The target is Altered inheritance of mitochondria protein 1 from Hypocreales.

Target sequence: MLSAIYRPRTLLLTRRAPIPPPRRPYTAPPRPQPSPPETPSMSPAEESIAERLRRVLHPTELLVRDVSGGCGSMYAIDIASPAFRGASILKQQRMVNAALGDVMRGWHGLQLNTRVSE

Starting nanobody, numbered sequentially rather than by an antibody scheme: QVQLVESGGGLVQAGDSLRLSCAASGRTSSIYTMAWFRQAPGKEREFVAAINWSTGLTYYADSVRGRFTISKDNAKNTVNLRMNSLKSEDTAIYYCAAGTSSPNFVGFGDELYDYWGQGTQVTVSS

This is the structural model for those sequences.
Amino acid sequence: MLSAIYRPRTLLLTRRAPIPPPRRPYTAPPRPQPSPPETPSMSPAEESIAERLRRVLHPTELLVRDVSGGCGSMYAIDIASPAFRGASILKQQRMVNAALGDVMRGWHGLQLNTRVSE
Amino acid sequence: QVQLVESGGGLVQAGDSLRLSCAASGRTSSIYTMAWFRQAPGKEREFVAAINWSTGLTYYADSVRGRFTISKDNAKNTVNLRMNSLKSEDTAIYYCAAGTSSPNFVGFGDELYDYWGQGTQVTVSS
Repeated sequence: MLSAIYRPRTLLLTRRAPIPPPRRPYTAPPRPQPSPPETPSMSPAEESIAERLRRVLHPTELLVRDVSGGCGSMYAIDIASPAFRGASILKQQRMVNAALGDVMRGWHGLQLNTRVSE
Repeated sequence: QVQLVESGGGLVQAGDSLRLSCAASGRTSSIYTMAWFRQAPGKEREFVAAINWSTGLTYYADSVRGRFTISKDNAKNTVNLRMNSLKSEDTAIYYCAAGTSSPNFVGFGDELYDYWGQGTQVTVSS
């Protein structure tokens, strides 16, 4: 198998110009991507918040995610709990805020979704 | 655009109560959160209270929790701040702010608010 004198492109070797670069639009090293959520594991701050919510509200589903790019100042919380049974959305969210208490001190924002679970 | 006009500031004695109002006009259907901030002389502007426009969920800075109450009147597109048990450290210019980012989000930092009133002075003498 001969080396690559590559194929395609006619005479291969001569250049790669014709290839539209994959166009990663440069995947430049620091594409600031909000996406790489740290794998499934939570940061210590996220875990501390989650542990407090688990202790008080006993959720069946819980997601706590820092949405400030790792600065620990804005969080998204999605929580389902049987403790919310019979409570309006407003009451459910008040229960979460009470459980968070002083943990929210210094936060710059909160996105909060609640729902009843069995 | 959205315009905000605060009213109700003034001079009061420590221990007194005062009620601020903020009237919103213009494209108010885009408002998701209303908040009060305050700025004392020589200090940075700080969060006081916020209310989510759709759910009515309220948030308070620790320094005012239990003394201040934020509420809304949807029919008049106004938000109110009732301030009880006023202290000299509550002296500041109070600003109303409106956020249009998202209905499930509340901001506690002033950079997260798109529209601002011009402020109303509250002075608490001891």

All structures and binding outcomes here are computed estimates, and none has been tested by experiment.

In terms of predicted binding, L112Q is an improvement over the starting design. In the binder's CDR3, L112 rests against target H108, whereas the glutamine only brushes H108 and target M74, and the binder settles into a different pose. A polar side chain may suit this spot better, but the contacts do not explain the gain. L112Q is kept, and this mutant becomes the parent, the design on which further mutations are made.

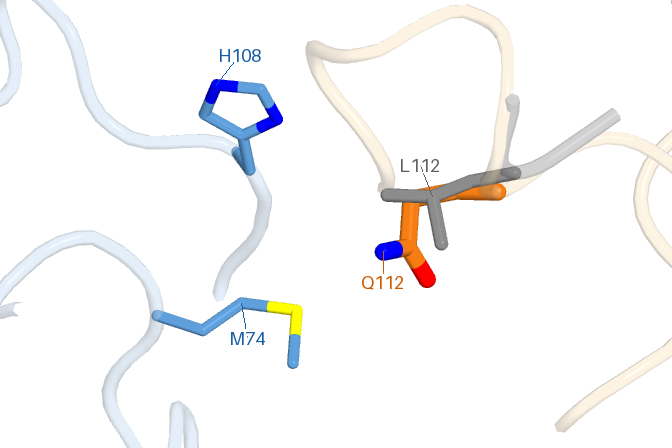
L112Q with target M74 and H108, showing the old side chain in gray, the new one in orange and target residues in blue. In every panel, a dashed line is a polar contact in that particular model; the text counts only contacts that most of the models share.

Swapping in N104L is expected to leave the nanobody a weaker binder than the parent. The CDR3 asparagine lies against target Q111, hydrogen-bonds to target N113 and pairs backbone to backbone with target L112. Leucine keeps the backbone bond and touches N113, but its side chain cannot hydrogen-bond. The pose also moves, and binder V106 loses its packing against target L110. Either loss could account for the drop, and the parent stays as it is.

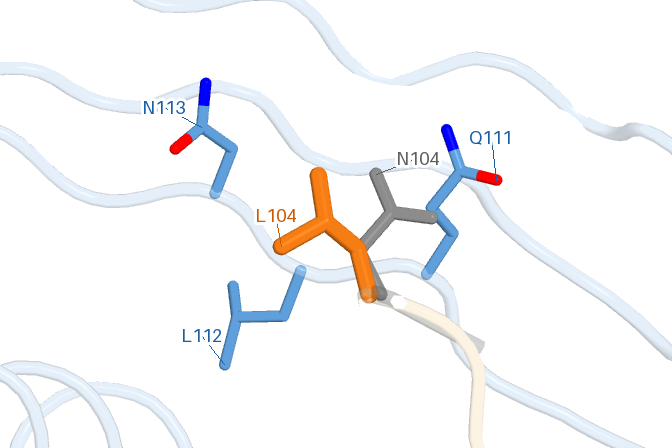
N104L with target Q111, L112 and N113, the old binder laid onto the new pose.

Benchmarked against the parent, Y59R/N104S/F105Y/G109S ranks far lower for predicted binding. In the parent, CDR2 residue Y59 hydrogen-bonds to target N97 and leans on target L110. In CDR3, N104 engages target Q111 through N113, F105 covers target G109 through Q111, and binder G109 makes a backbone hydrogen bond with target H108. The mutant cannot be placed reliably on the target, and the damage cannot be assigned to any one mutation.

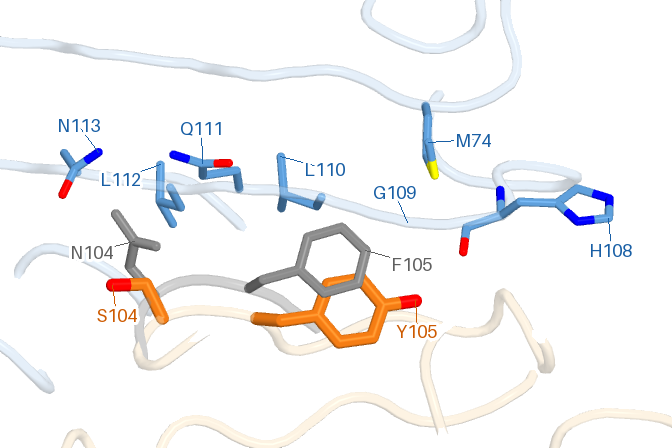
N104S and F105Y laid onto the parent's pose, with target M74 and H108 through N113.

I'd call F108D a heavy loser for predicted binding. This CDR3 phenylalanine lies across target W107, H108, G109 and L110 while its backbone hydrogen-bonds to H108. With aspartate, no dependable binding pose emerges. A short, charged side chain probably cannot replace the ring's broad nonpolar contact, and it would be costly to bury.

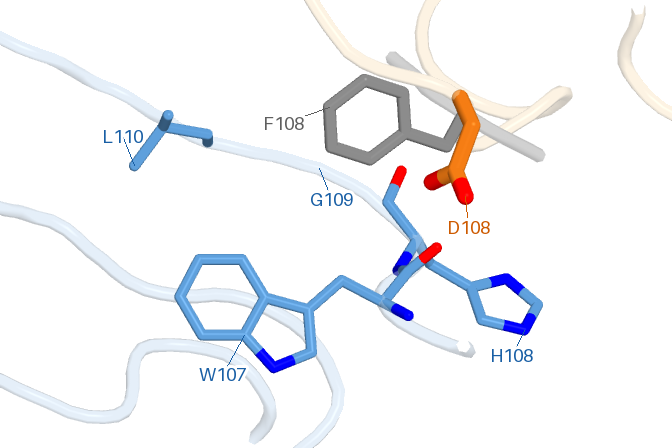
F108D laid onto the parent's pose, with target W107, H108, G109 and L110.

The V106F mutant's modeled binding falls far short of the parent's. In CDR3, V106 both bonds to the backbone of target L110 and packs against that residue. Phenylalanine keeps only the backbone bond. As the binder repositions, its T55 gains contacts with target L90 and Q93, and its Y59 trades target L110 for M104. These new contacts evidently do not compensate, and the ring may be too bulky for a place where the two backbones run so close.

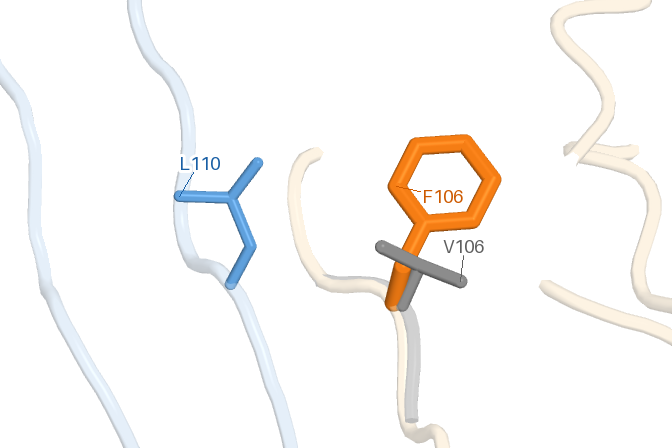
V106F with target L110.

For N104D/V106L/F108G/G109S, the predicted binding outlook is strongly negative. Each of these CDR3 positions makes a backbone hydrogen bond in the parent: N104 to target L112, V106 to target L110, and F108 and G109 to target H108. The mutant yields no trustworthy complex. Removal of the F108 ring is a plausible cause, given F108D, but it is not isolated here.

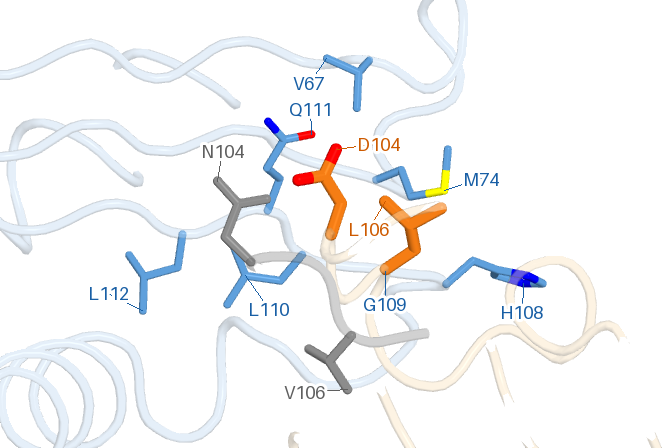
N104D and V106L laid onto the parent's pose, with target V67, M74 and H108 through L112.

In terms of computed binding, S101T is a step forward from the parent. Neither serine nor threonine at this CDR3 position holds a lasting contact with the target. The pose changes, and binder F108 comes away from target L110. The branched threonine might influence the shape of the loop, though the contacts offer no explanation. The parent now carries S101T/L112Q.

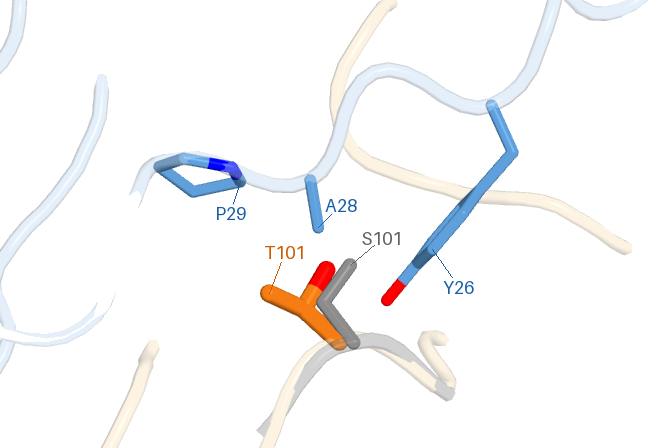
S101T with target Y26, A28 and P29, the old binder laid onto the new pose.

Swapping in F108Y is predicted to make the nanobody a much weaker binder. The parent's F108 sits against target W107, H108 and G109, and with tyrosine the placement of the binder becomes uncertain. The only addition is a hydroxyl, which suggests that the site has little tolerance for extra length or polarity at the tip of the ring.

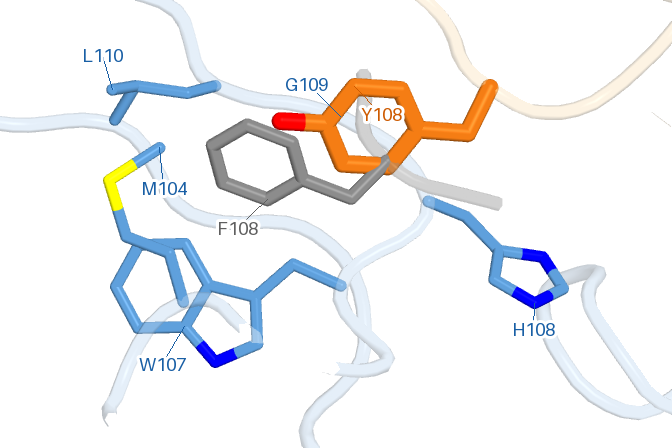
F108Y with target M104 and W107 through L110.

Set against the parent, S102G/F105L/E111R/Y113Q ranks far lower for modeled binding. Among these CDR3 residues, S102 only grazes target Q111 and Y113 has no persistent partner. F105, however, packs against target M74 and G109 through Q111, and E111 hydrogen-bonds to target H108. No reliable pose is found for the mutant. F105L and E111R are the likelier causes because they alter established contacts, but the effects cannot be separated.

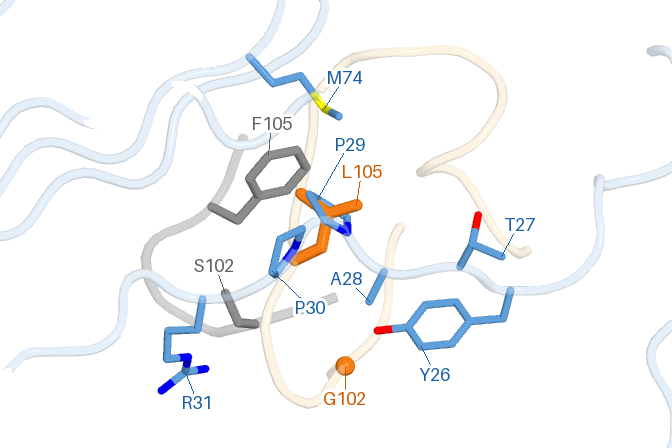
F105L and S102G laid onto the parent's pose, with target Y26 through R31 and M74.

I'd expect S102Y to be a loser for binding, by a wide margin. The binder's serine lightly touches target Q111, while tyrosine finds no steady partner. In the altered pose, binder F108 regains target L110, but packing is lost between binder N104 and target N113, binder F105 and target M74, and binder V106 and target L110. The large ring seems to unsettle the neighboring stretch of CDR3.

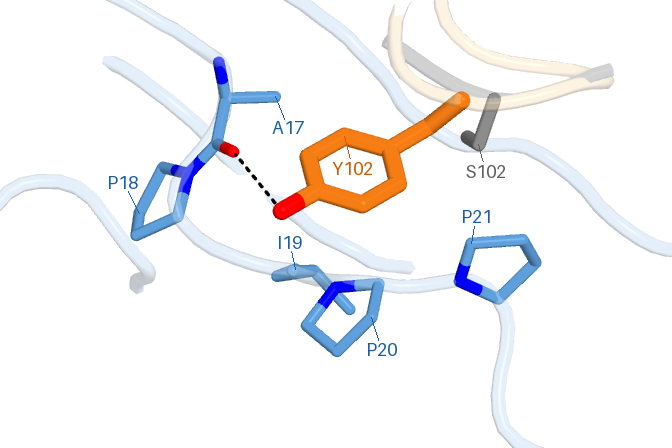
S102Y with target A17 through P21, the old binder laid onto the new pose.

The T55V mutant's predicted binding roughly parallels the parent's. In CDR2, T55 skims the target's helical residues I89, L90 and Q93. Valine replaces the hydroxyl with a methyl and packs against I89 and L90, while a change of pose brings binder F108 onto target L110. The nonpolar match is chemically reasonable but brings no clear gain, so the parent keeps threonine.

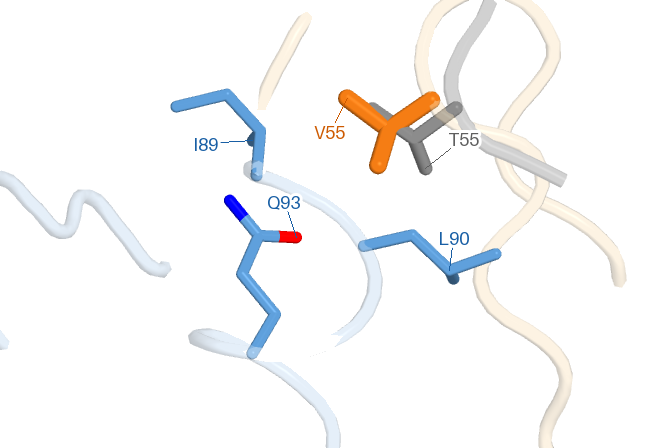
T55V with target I89, L90 and Q93.

For S29F/T55V/S102N/N104L, the computed binding outlook is positive. F29 in CDR1, like the serine before it, makes no stable target contact, and binder V55 again meets target I89 and L90. Binder N102 turns a glancing contact with target Q111 into a hydrogen bond. Binder L104 gives up the hydrogen bond to target N113, but lies against Q111 and N113 and keeps its backbone bond to target L112. The pose adjusts, with target L110 gaining packing from binder F108 and losing it from V106.

Alone, T55V is about neutral and N104L is unfavorable in an earlier parent. The new bond from N102 is therefore an appealing explanation, although F29 or an interplay among the mutations could also be responsible. All four are carried into the new parent.

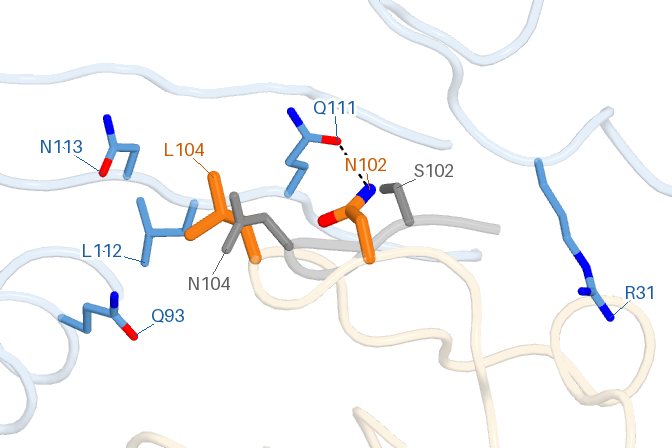
N104L and S102N with target R31, Q93, Q111, L112 and N113.

In terms of predicted binding, F108W is a long step backward from the parent. Binder F108 spans target W107 through L110, and tryptophan leaves the complex without a convincing pose. Together with the aspartate and tyrosine mutants, this suggests a site fitted to phenylalanine's size and nonpolar character, where being aromatic is not enough.

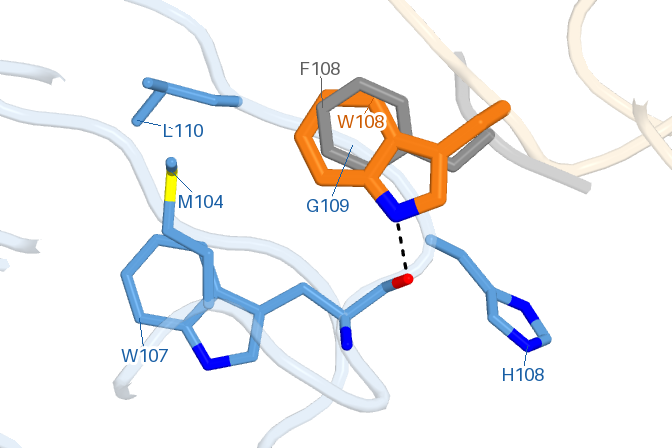
F108W with target M104 and W107 through L110.

Swapping in F105Q is expected to leave a far weaker binder. The parent's ring covers target M74, G109, L110 and Q111, whereas the glutamine mutant has no well-defined placement. A flexible amide is probably a poor substitute for a flat, nonpolar face lying over a methionine and the adjoining strand.

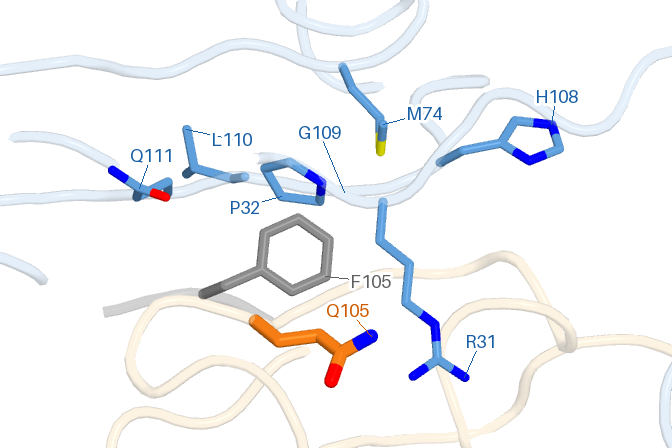
F105Q laid onto the parent's pose, with target R31, P32, M74 and H108 through Q111.

Benchmarked against the parent, E111D ranks lower for computed binding. The CDR3 glutamate hydrogen-bonds to target H108, but aspartate makes only marginal contact with it in a shifted pose. The charge is unchanged, so the likely issue is reach, aspartate being shorter by one methylene. E111 stays.

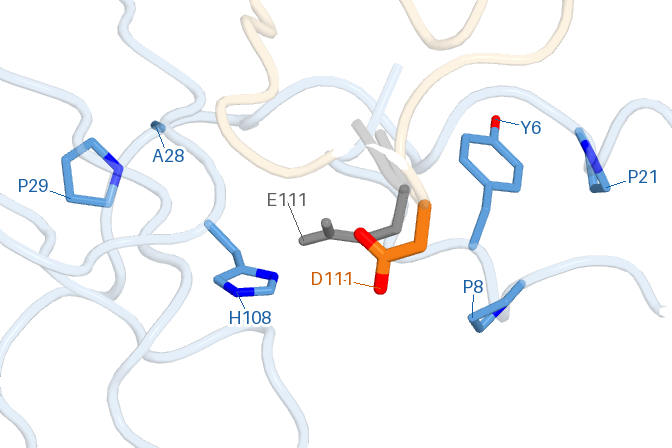
E111D with target Y6, P8, P21, A28, P29 and H108.

I'd call N102T a substantial loser for predicted binding. Binder N102 hydrogen-bonds to target Q111, which threonine scarcely reaches. This supports a real role for the asparagine's amide, although threonine's branching may carry a cost of its own.

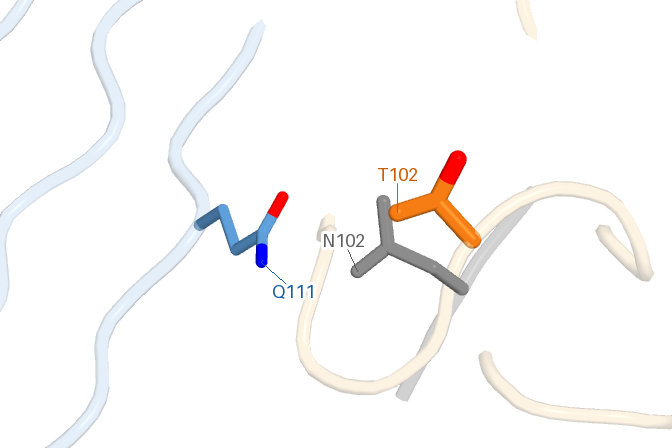
N102T with target Q111, the old binder laid onto the new pose.

The G107L mutant's modeled binding greatly underperforms the parent's. G107 in CDR3 has only faint contact with target H108 and G109, yet with leucine no credible pose remains. It sits between V106 and F108, both bonded to the target's backbone, so there may be no room for a side chain, or the loop may need a bend that glycine adopts most easily.

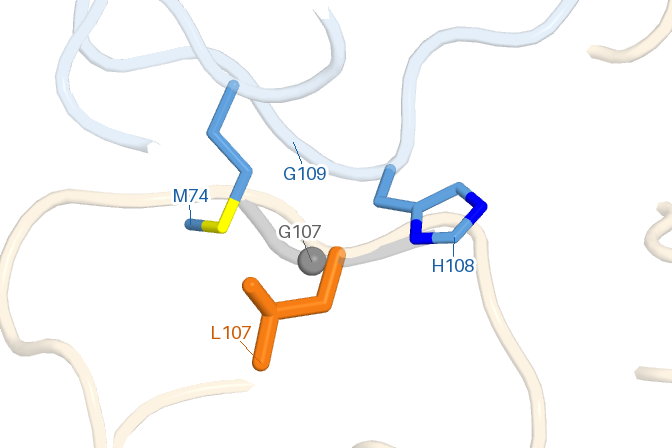
G107L with target M74, H108 and G109.

For F105K, the predicted binding outlook is sharply negative. Lysine replaces the binder ring that rests on target M74 and G109 through Q111, and the mutant cannot be positioned with confidence. As with glutamine, the missing flat, hydrophobic surface is the probable cause, perhaps compounded here by the charge. The parent is retained.

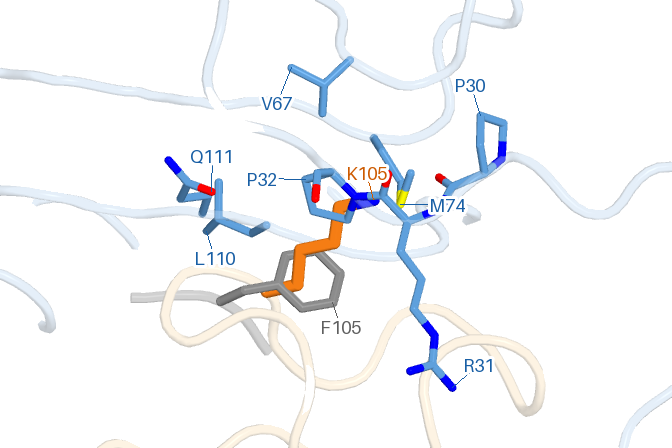
F105K laid onto the parent's pose, with target P30 through P32, V67, M74, L110 and Q111.

The best design overall carries S29F/T55V/S101T/S102N/N104L/L112Q. It is predicted to bind far better than the starting nanobody, and its interface is modeled with confidence.

Final sequence: QVQLVESGGGLVQAGDSLRLSCAASGRTFSIYTMAWFRQAPGKEREFVAAINWSVGLTYYADSVRGRFTISKDNAKNTVNLRMNSLKSEDTAIYYCAAGTTNPLFVGFGDEQYDYWGQGTQVTVSS

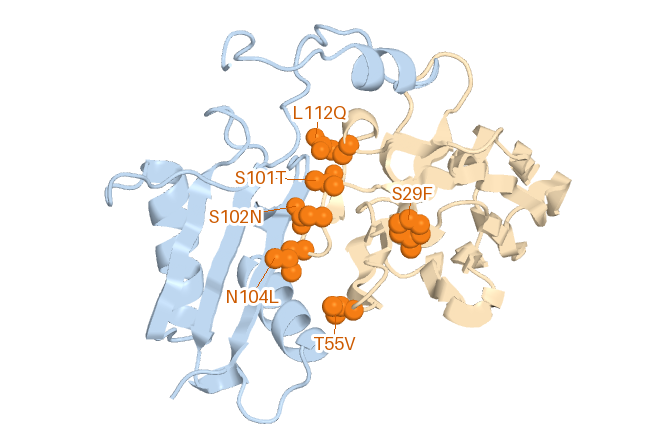
The whole final complex, with the target in pale blue, the binder in pale orange and the side chains that differ from the start as orange spheres.

The predictions favor a binder whose CDR3 runs alongside target H108 through N113, making backbone hydrogen bonds from positions 104, 106, 108 and 109. Along that loop they favor phenylalanine at 105 and 108, a compact valine at 106 and glycine at 107. The flanking polar side chains need enough reach, with asparagine at 102 for target Q111 and glutamate at 111 for target H108. Leucine at 104 is favored only in combination with its accompanying mutations, and binder T101 and Q112 each help for reasons the contacts leave open.

Elsewhere in the model, binder V55 and L57 present nonpolar side chains to the helix around target L90, binder Y59 hydrogen-bonds to target N97, and framework D62 forms a salt bridge with target R105. Of these positions only 55 is varied alone, and there threonine does about as well as valine. The predictions argue against polar or charged replacements for binder F105, added bulk at 106 or 107, tyrosine or threonine at 102, a shorter acid at 111, and even close aromatic substitutes for F108.